Student: One lysine on the target's strands meets both antibody chains at once. The target is a peptidase YpeB-like protein from Permianibacter aggregans, possibly just one domain, and the binder is an Fv with a heavy chain (HC) and a light chain (LC), each numbered sequentially.

The target: MVVYMRSVLLTWLLLCGGPAYSWSAPEPLHAAQQRTITESQAASAALRAVPGKVLGVQKIQNGERVLYKVKILTDDGRVRIVTVDGSTGNVLSR

The starting Fv: VH: EVQLVESGGGLVQPGGSLRLSCAASGFTFSDYEMSWVRQAPGKGLEWVSLILKDSSAYYADSVKGRFIISRDNSKNTLYLQMNSLRAEDTAVYYCARFDFVKGFEVWGQGTTVTVSS VL: DIQLTQSPSFLSASVGDRVTITCRASQGIDDDLAWYQQKPGKAPKLLIYGASNLESGVPSRFSGSGSGTEFKLTISSLQPEDFATYYCQQLSETITLTFGQGTRLEIK

Computed backbone of the complex, before any changes:
Amino acid sequence: MVVYMRSVLLTWLLLCGGPAYSWSAPEPLHAAQQRTITESQAASAALRAVPGKVLGVQKIQNGERVLYKVKILTDDGRVRIVTVDGSTGNVLSR
Amino acid sequence: EVQLVESGGGLVQPGGSLRLSCAASGFTFSDYEMSWVRQAPGKGLEWVSLILKDSSAYYADSVKGRFIISRDNSKNTLYLQMNSLRAEDTAVYYCARFDFVKGFEVWGQGTTVTVSS
Amino acid sequence: DIQLTQSPSFLSASVGDRVTITCRASQGIDDDLAWYQQKPGKAPKLLIYGASNLESGVPSRFSGSGSGTEFKLTISSLQPEDFATYYCQQLSETITLTFGQGTRLEIK
């Protein structure tokens, strides 16, 4: 069996309650995006506010501020735009 | 270089059928939504159909029930099956790559469909 | 359904003129509007997306503005290659996609 796995990821796995599930959560929030979150993180934040199918993500750079516009196809056939703060991951508008 | 090449246009009688093809190259076809847009002689652009990455299909009311959009990702090819054709379906049919942020980014040269007795 | 109405439908102008084309949506579409240029015998070409963002390779004399229900395409100093038909297109609210009826711009 392989034992020299990444110990940093294992530490996160333990905090998330189960080795099998912690796998997907910690990485996107911390790495090279100390100042900005990824498009994937923005899409996940938007989906929590507005469930549906992600159609696209537009990154908007205003100087040092980054915003994400996430387009979501909802179950009723509407296309919603969710704006996400690129530094915090907070949903700013629905 | 990104290219879309339509084929399969021609002359057909009212009530007939025709299948259009669009060969895609220069990009990862399965990563993109694809669409058909048509233009009747001397008229404006009319959206016809959209197919999502997961093959979910959507249609303009004018063609719903008569036209079927499909894709074959293994062949990098988009299709439009046109049934029960009418004179008002006469147009140049464009294949286009679609993006929900930008719109119709890439267009083919078009293929002409003429529905006439 | 969202309807897009362009005005004017036809415009005659001289090289060097500043021209403005308007697109009005039947309901609010935020900034989800694209502009296309089509020359005779050619496929359309994307100029502007998101109401105001220039597509790569589009000359800076083209600009877009507006939000909600009223949008404008402006050409600051018309060039001979700009004589074409221009279309707006909405990207919003429903999965259905619609174009404006077009504005044909010709040399005076």
């Amino acid at each position: 069996m392989v034992v020299y796995m990444r110990s940093v990821l294992l530490t996160w796995l333990l905090l998330c309650g189960g080795p099998a599930y912690s796998w997907s959560a910690p990485e996107p929030l911390h790495a090279a995006q100390q100042r900005t979150i990824t498009e994937s993180q923005a899409a996940s934040a938007a989906l929590r506010a507005v469930p549906g199918k992600v159609l696209g993500v537009q990154k908007i750079q205003n100087g040092e501020r980054v915003l994400y516009k996430v387009k979501i196809l909802t179950d009723d056939g509407r296309v919603r735009i969710v704006t996400v703060d690129g530094s915090t991951g907070n949903v700013l508008s629905r | 270089e990104v290219q879309l090449v339509e084929s399969g246009g021609g002359l057909v009688q009212p009530g007939g059928s025709l299948r259009l093809s669009c060969a895609a190259s220069g990009f990862t076809f399965s990563d993109y939504e694809m669409s058909w847009v048509r233009q009747a002689p001397g008229k404006g652009l009319e959206w016809v159909s959209l197919i999502l990455k997961d093959s979910s299909a959507y249609y303009a009311d004018s063609v719903k029930g008569r036209f079927i959009i499909s894709r074959d990702n293994s062949k990098n090819t988009l299709y439009l099956q046109m049934n029960s054709l009418r004179a008002e379906d006469t147009a140049v049919y464009y294949c286009a790559r679609f993006d929900f942020v930008k719109g119709f980014e890439v267009w083919g040269q078009g293929t002409t469909v003429t529905v006439s007795s | 359904d969202i309807q897009l109405t362009q005005s004017p439908s036809f415009l005659s102008a001289s090289v060097g003129d500043r021209v403005t084309i308007t697109c009005r949506a039947s309901q609010g579409i935020d900034d989800d509007l694209a502009w296309y240029q089509q020359k005779p015998g050619k496929a359309p070409k994307l100029l502007i997306y998101g109401a105001s963002n220039l597509e790569s390779g589009v000359p800076s004399r083209f600009s877009g503005s507006g939000s909600g229900t009223e949008f404008k395409l402006t050409i600051s100093s018309l060039q001979p290659e700009d004589f074409a038909t221009y279309y707006c297109q909405q990207l919003s609210e429903t999965i259905t996609l619609t174009f404006g009826q077009g504005t044909r711009l010709e040399i005076k």

Tutor: That is Lys71, which forms a salt bridge with LC Asp32 and hydrogen bonds with the backbones of HC Phe100 and LC Leu91. Every structure and outcome here is computed, not measured.

Student: The first variant swaps LC Asp31 to Tyr, Tyr49 to Ser and Ser92 to Val. Asp31 pairs with target Lys69, while the others graze Gln58 and Val79, respectively. What happens?

Tutor: It is predicted to bind far more weakly, and no reliable pose emerges. Losing the salt bridge may contribute, but the swaps cannot be judged separately.

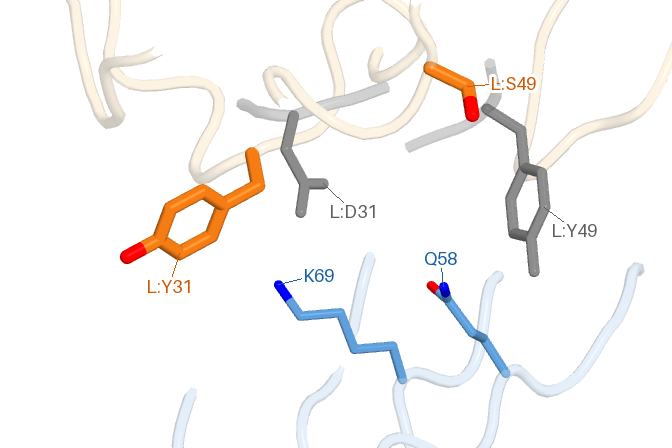
LC Asp31 to Tyr and Tyr49 to Ser near Gln58 and Lys69, with old side chains gray, new ones orange and target residues blue. The close-ups each come from a single predicted structure, whose polar contacts are dashed; only those that persist from model to model count as bonds in the text.

Student: What about LC Ser92 to Gly alone, in CDR-L3 beside target Val79?

Tutor: That outperforms the start in silico and becomes the best design so far. Gly92 still only brushes Val79, and LC Leu91 loses its hydrogen bond to Lys71, so contacts don't explain the gain. Perhaps glycine lets the loop settle more comfortably.

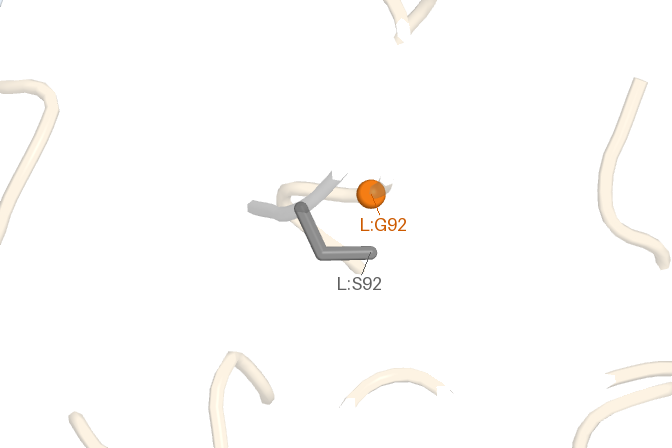
LC Ser92 to Gly, with the old binder laid onto the new pose and no target residue close enough to draw.

Student: HC Phe100 in CDR-H3 rests against target Leu55, besides bonding to Lys71. How does Phe100 to Asp fare?

Tutor: It is predicted to be severely damaging, leaving no trustworthy pose. A nearby lysine might seem to invite an acid, but the swap probably replaces a hydrophobic contact with a charge that is costly to bury.

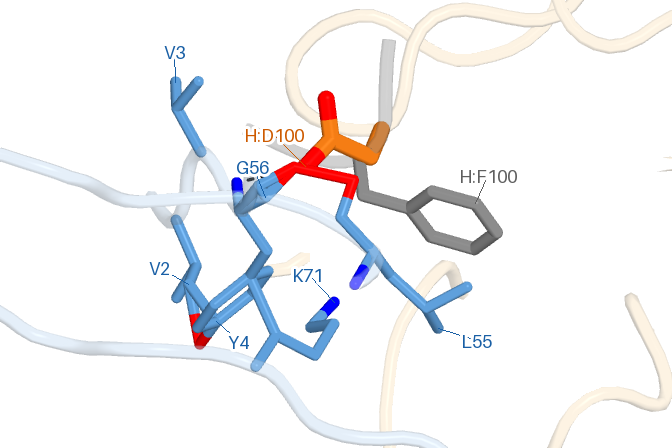
HC Phe100 to Asp, with target residues including Leu55, Gly56 and Lys71.

Student: And LC Thr94 to Gly with Ile95 to Leu? Thr94 skims target Gly77 and Val79, and Ile95 lies against Leu55 and Leu73.

Tutor: The pair underperforms badly in silico, and its placement is uncertain. Leucine's different branching may fit less well, or another glycine may loosen the loop too much.

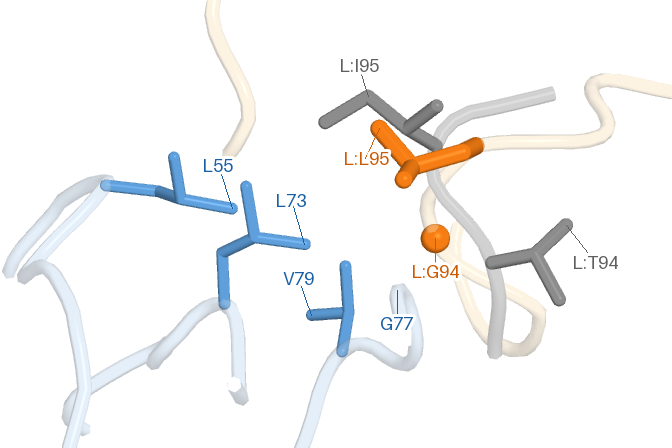
LC Ile95 to Leu and Thr94 to Gly, with target Leu55, Leu73, Gly77 and Val79.

Student: Next come HC Ser56 to Asp and Val101 to Ile. Ser56 in CDR-H2 hydrogen-bonds to target Lys53, and Val101 sits against Gln58.

Tutor: This variant is predicted to bind more tightly, and both swaps carry forward. Asp56 forms a salt bridge with Lys53, already a partner of HC Asp54, while Ile101 reaches Val57 as well as Gln58. Charge pairing or extra packing could be responsible.

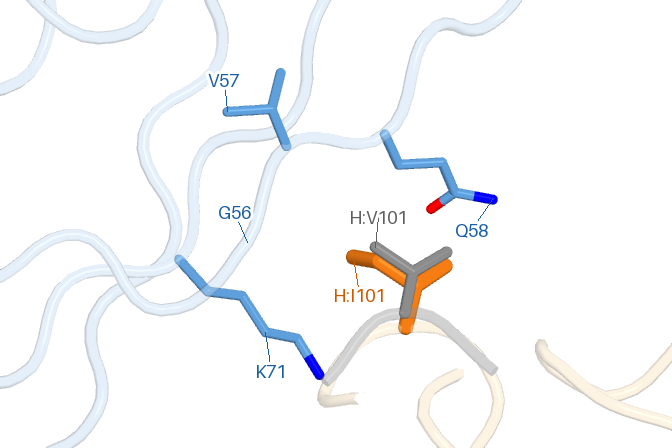
HC Val101 to Ile, with target Gly56, Val57, Gln58 and Lys71.

Student: What of LC Asp31 to Thr with Glu93 to Phe? Asp31 has its Lys69 salt bridge, and Glu93 bonds backbone to backbone with target Val79.

Tutor: Weaker binding is predicted. Phe93 keeps that bond, which needs no particular side chain, but Thr31 finds no lasting contact. The lost salt bridge is a plausible cause, though both swaps remove an acid facing a basic surface.

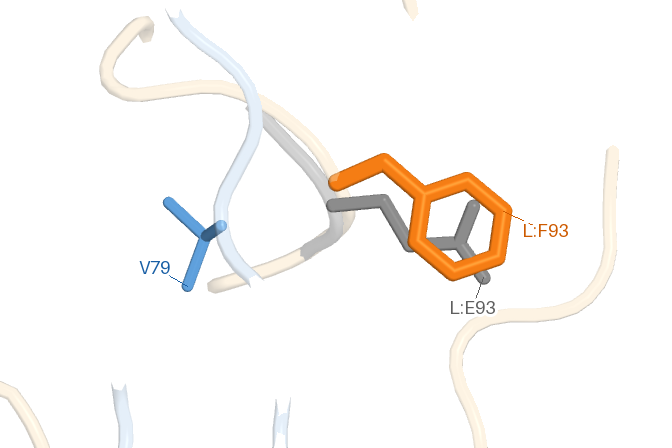
LC Glu93 to Phe beside target Val79.

Student: Suppose HC Leu52 goes to Val, LC Leu91 to Asn and LC Thr94 to Ala. Leu52 lightly touches target Lys53, Leu55 and Leu73, Leu91's backbone bonds to Lys71 in this model, and Thr94 skims Gly77 and Val79.

Tutor: Together they are predicted to be very damaging, and the complex cannot be modelled with confidence. Each removes nonpolar surface, which may undermine the fit, but none can be singled out.

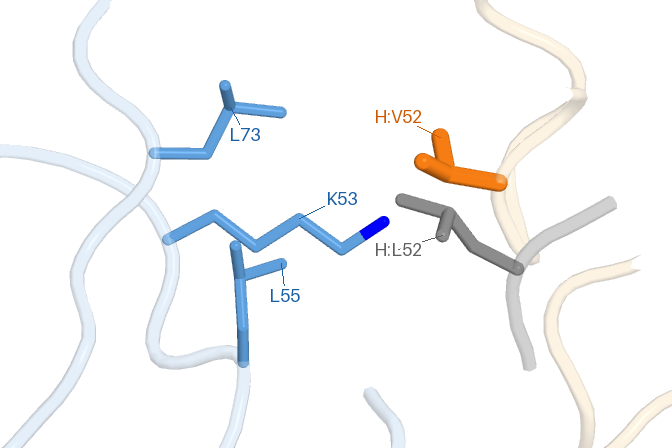
HC Leu52 to Val, with target Lys53, Leu55 and Leu73.

Student: How about HC Phe100 to Ser and Ile101 to Gly? Phe100 contacts target Leu55 and Lys71, and Ile101 covers Val57 and Gln58.

Tutor: The variant is predicted to bind much more weakly. Ser100 keeps both partners and adds a hydrogen bond to Leu55's backbone, and HC Tyr58 settles against Leu73, but Gly101 loses its hold. Those gains apparently cannot replace the hydrophobic bulk of CDR-H3.

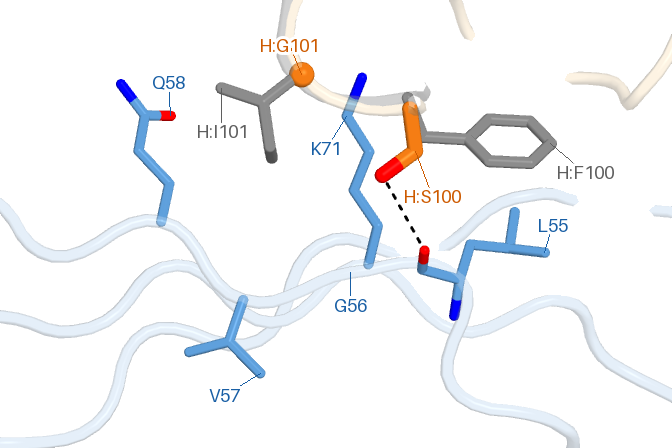
HC Phe100 to Ser and Ile101 to Gly, with target Leu55, Val57, Gln58 and Lys71.

Student: Then HC Leu52 to Phe, Tyr58 to Glu and Phe100 to Leu? Leu52 brushes target Lys53, Leu55 and Leu73, Tyr58 grazes Leu73, and Phe100 meets Leu55 and Lys71.

Tutor: In silico it underperforms by a wide margin, with no dependable pose. All three border the target's leucines, so altered shapes and a new charge may spoil the packing there.

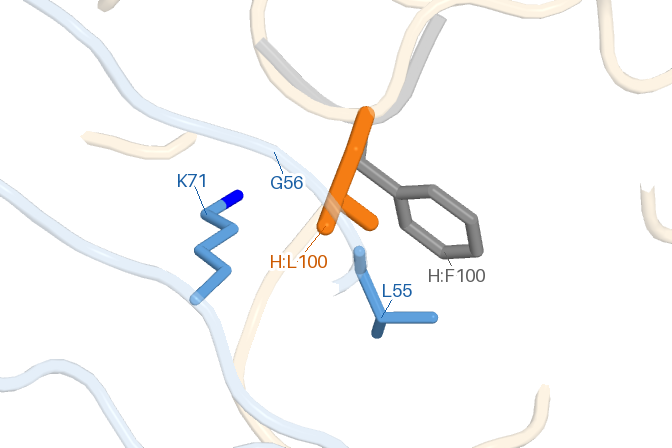
HC Phe100 to Leu, laid onto the earlier design's pose, with target Leu55, Gly56 and Lys71.

Student: And HC Leu52 to Asn by itself, given its light contacts with Lys53, Leu55 and Leu73?

Tutor: The prediction is far weaker binding. Asn52 brushes only Lys53, and LC Ile95 comes away from Leu73, although HC Asp54 gains packing against Lys53 and HC Tyr58 against Leu73. Leucine probably completes a hydrophobic cluster that a polar amide disrupts, so even light contacts can matter.

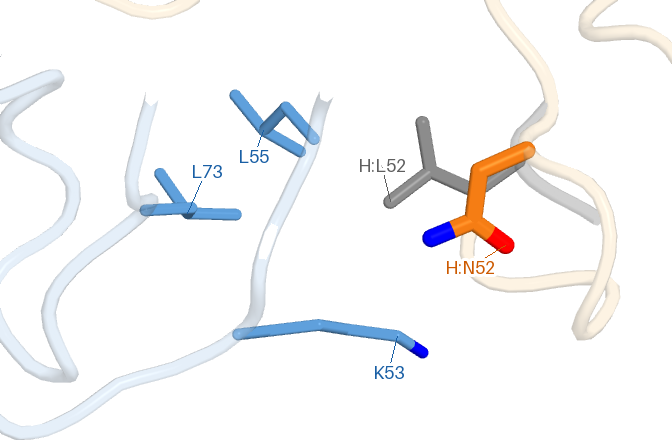
HC Leu52 to Asn, with target Lys53, Leu55 and Leu73.

Student: Now HC Glu33 to Ser, HC Ile101 to Val and LC Leu97 to Phe. Of these, only Ile101 steadily touches the target, at Val57 and Gln58.

Tutor: The combination is predicted to be advantageous and becomes the best design so far. Ser33 and Phe97 make no stable target contact, Val101 keeps only Gln58, and HC Leu52 now sits firmly against Leu55. The effect may be indirect, through loop positioning, and no single swap earns the credit.

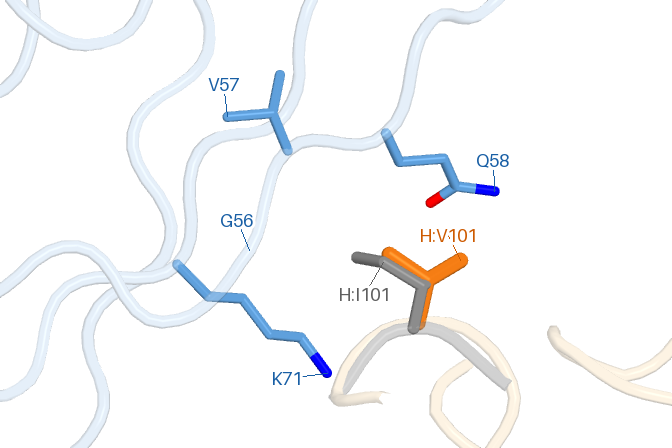
HC Ile101 to Val, with target Gly56, Val57, Gln58 and Lys71.

Student: LC Leu91 now only grazes target Lys71. What does Leu91 to Val do?

Tutor: It is predicted to be tolerated, with essentially no change, and is not kept. Val91 has no steady contact, while LC Asp30 pairs with Lys69 and LC Ile95 gains Leu55. These shifts may offset one another.

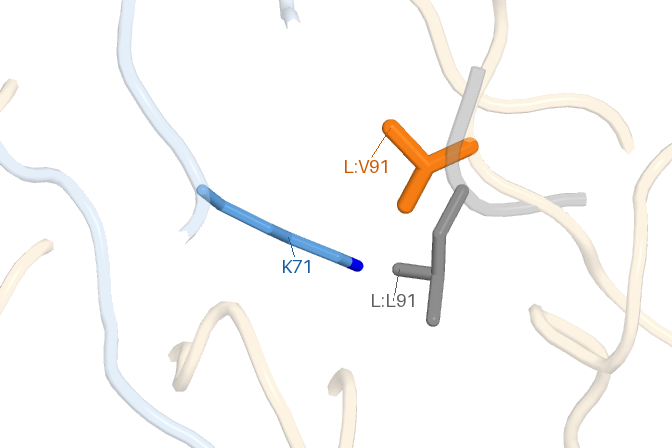
LC Leu91 to Val near target Lys71.

Student: Consider HC Tyr58 to Gly, HC Val101 to Tyr and LC Asp31 to Tyr. The old residues graze target Leu73, rest on Gln58 and pair with Lys69, respectively.

Tutor: Much weaker binding is expected, and no convincing pose appears. Crowding at HC position 101, the missing HC Tyr58 ring or the lost salt bridge could each contribute.

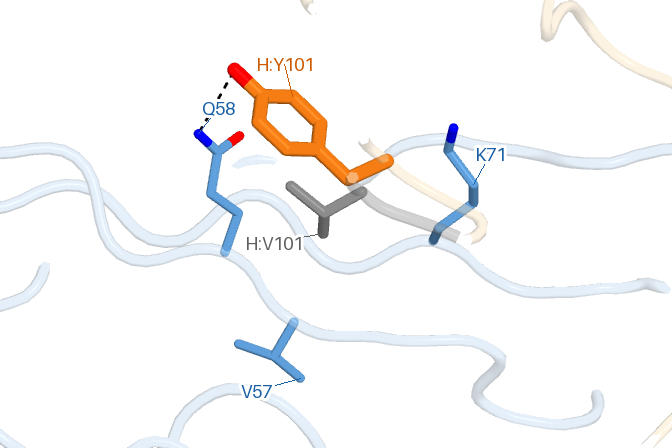
HC Val101 to Tyr, with target Val57, Gln58 and Lys71.

Student: And just HC Val101 to Leu, where valine lies against Gln58?

Tutor: It underperforms in silico, even though Leu101 touches Val57, Gln58 and Lys71. Wider contact need not mean a better fit. Valine and isoleucine both branch next to the backbone, and that shape may suit this loop better.

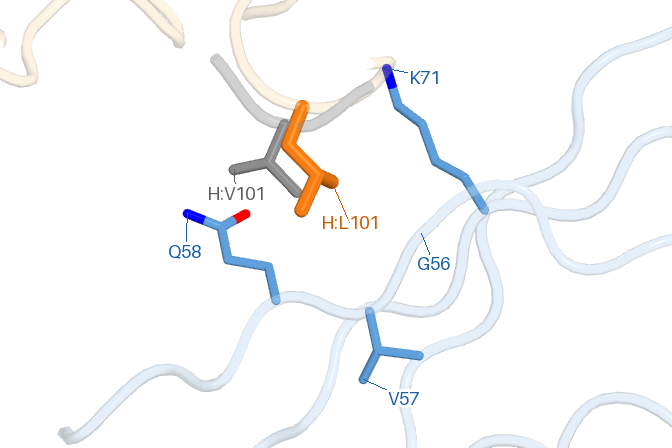
HC Val101 to Leu, with target Gly56, Val57, Gln58 and Lys71.

Student: What about LC Thr94 to Leu, where threonine skims Gly77 and Val79?

Tutor: That is predicted to be damaging. Leu94 leans on target Arg78 instead, which seemingly fails to make up for whatever threonine offers the loop.

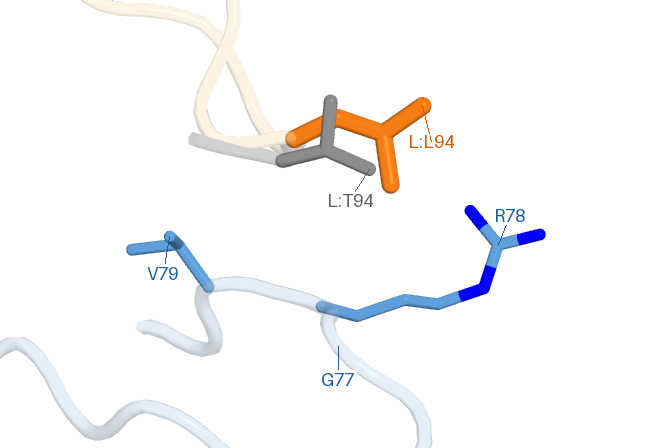
LC Thr94 to Leu, with target Gly77, Arg78 and Val79.

Student: Which design is best overall?

Tutor: The one carrying HC Glu33 to Ser, HC Ser56 to Asp, LC Ser92 to Gly and LC Leu97 to Phe, with HC position 101 back at valine. It is predicted to bind far more tightly than the start, though its modelled interface is only moderately confident.

Its sequence: VH: EVQLVESGGGLVQPGGSLRLSCAASGFTFSDYSMSWVRQAPGKGLEWVSLILKDSDAYYADSVKGRFIISRDNSKNTLYLQMNSLRAEDTAVYYCARFDFVKGFEVWGQGTTVTVSS VL: DIQLTQSPSFLSASVGDRVTITCRASQGIDDDLAWYQQKPGKAPKLLIYGASNLESGVPSRFSGSGSGTEFKLTISSLQPEDFATYYCQQLGETITFTFGQGTRLEIK

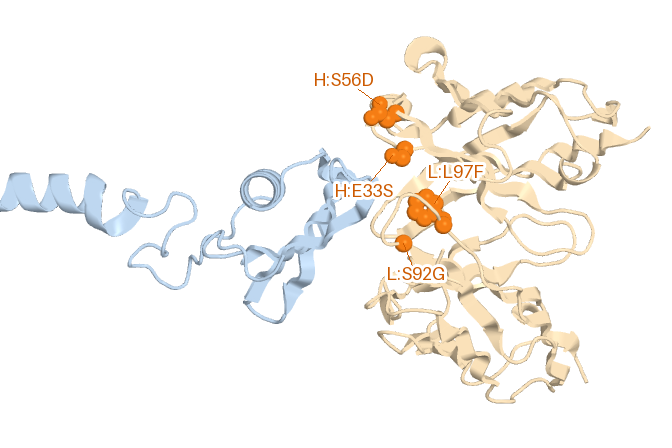
The whole final complex, with the target pale blue, the binder pale orange and side chains that differ from the start as orange spheres.

Student: So what does this target want from a binder?

Tutor: The predictions favor a hydrophobic core with acids around it. HC Leu52 and Phe100 cover target Leu55, LC Ile95 covers Leu73, and a branched HC Val101 meets Gln58. HC Asp54 and Asp56 pair with Lys53, LC Asp31 with Lys69, and LC Asp32 with Lys71. Backbone hydrogen bonds join HC Phe100 to Lys71 and LC Glu93 to Val79, with glycine favored at LC position 92.

They argue against asparagine at HC position 52, aspartate at HC position 100, and leucine at HC position 101 or LC position 94. Giving up LC Asp31 also looks unfavorable, though that change only appears alongside other swaps.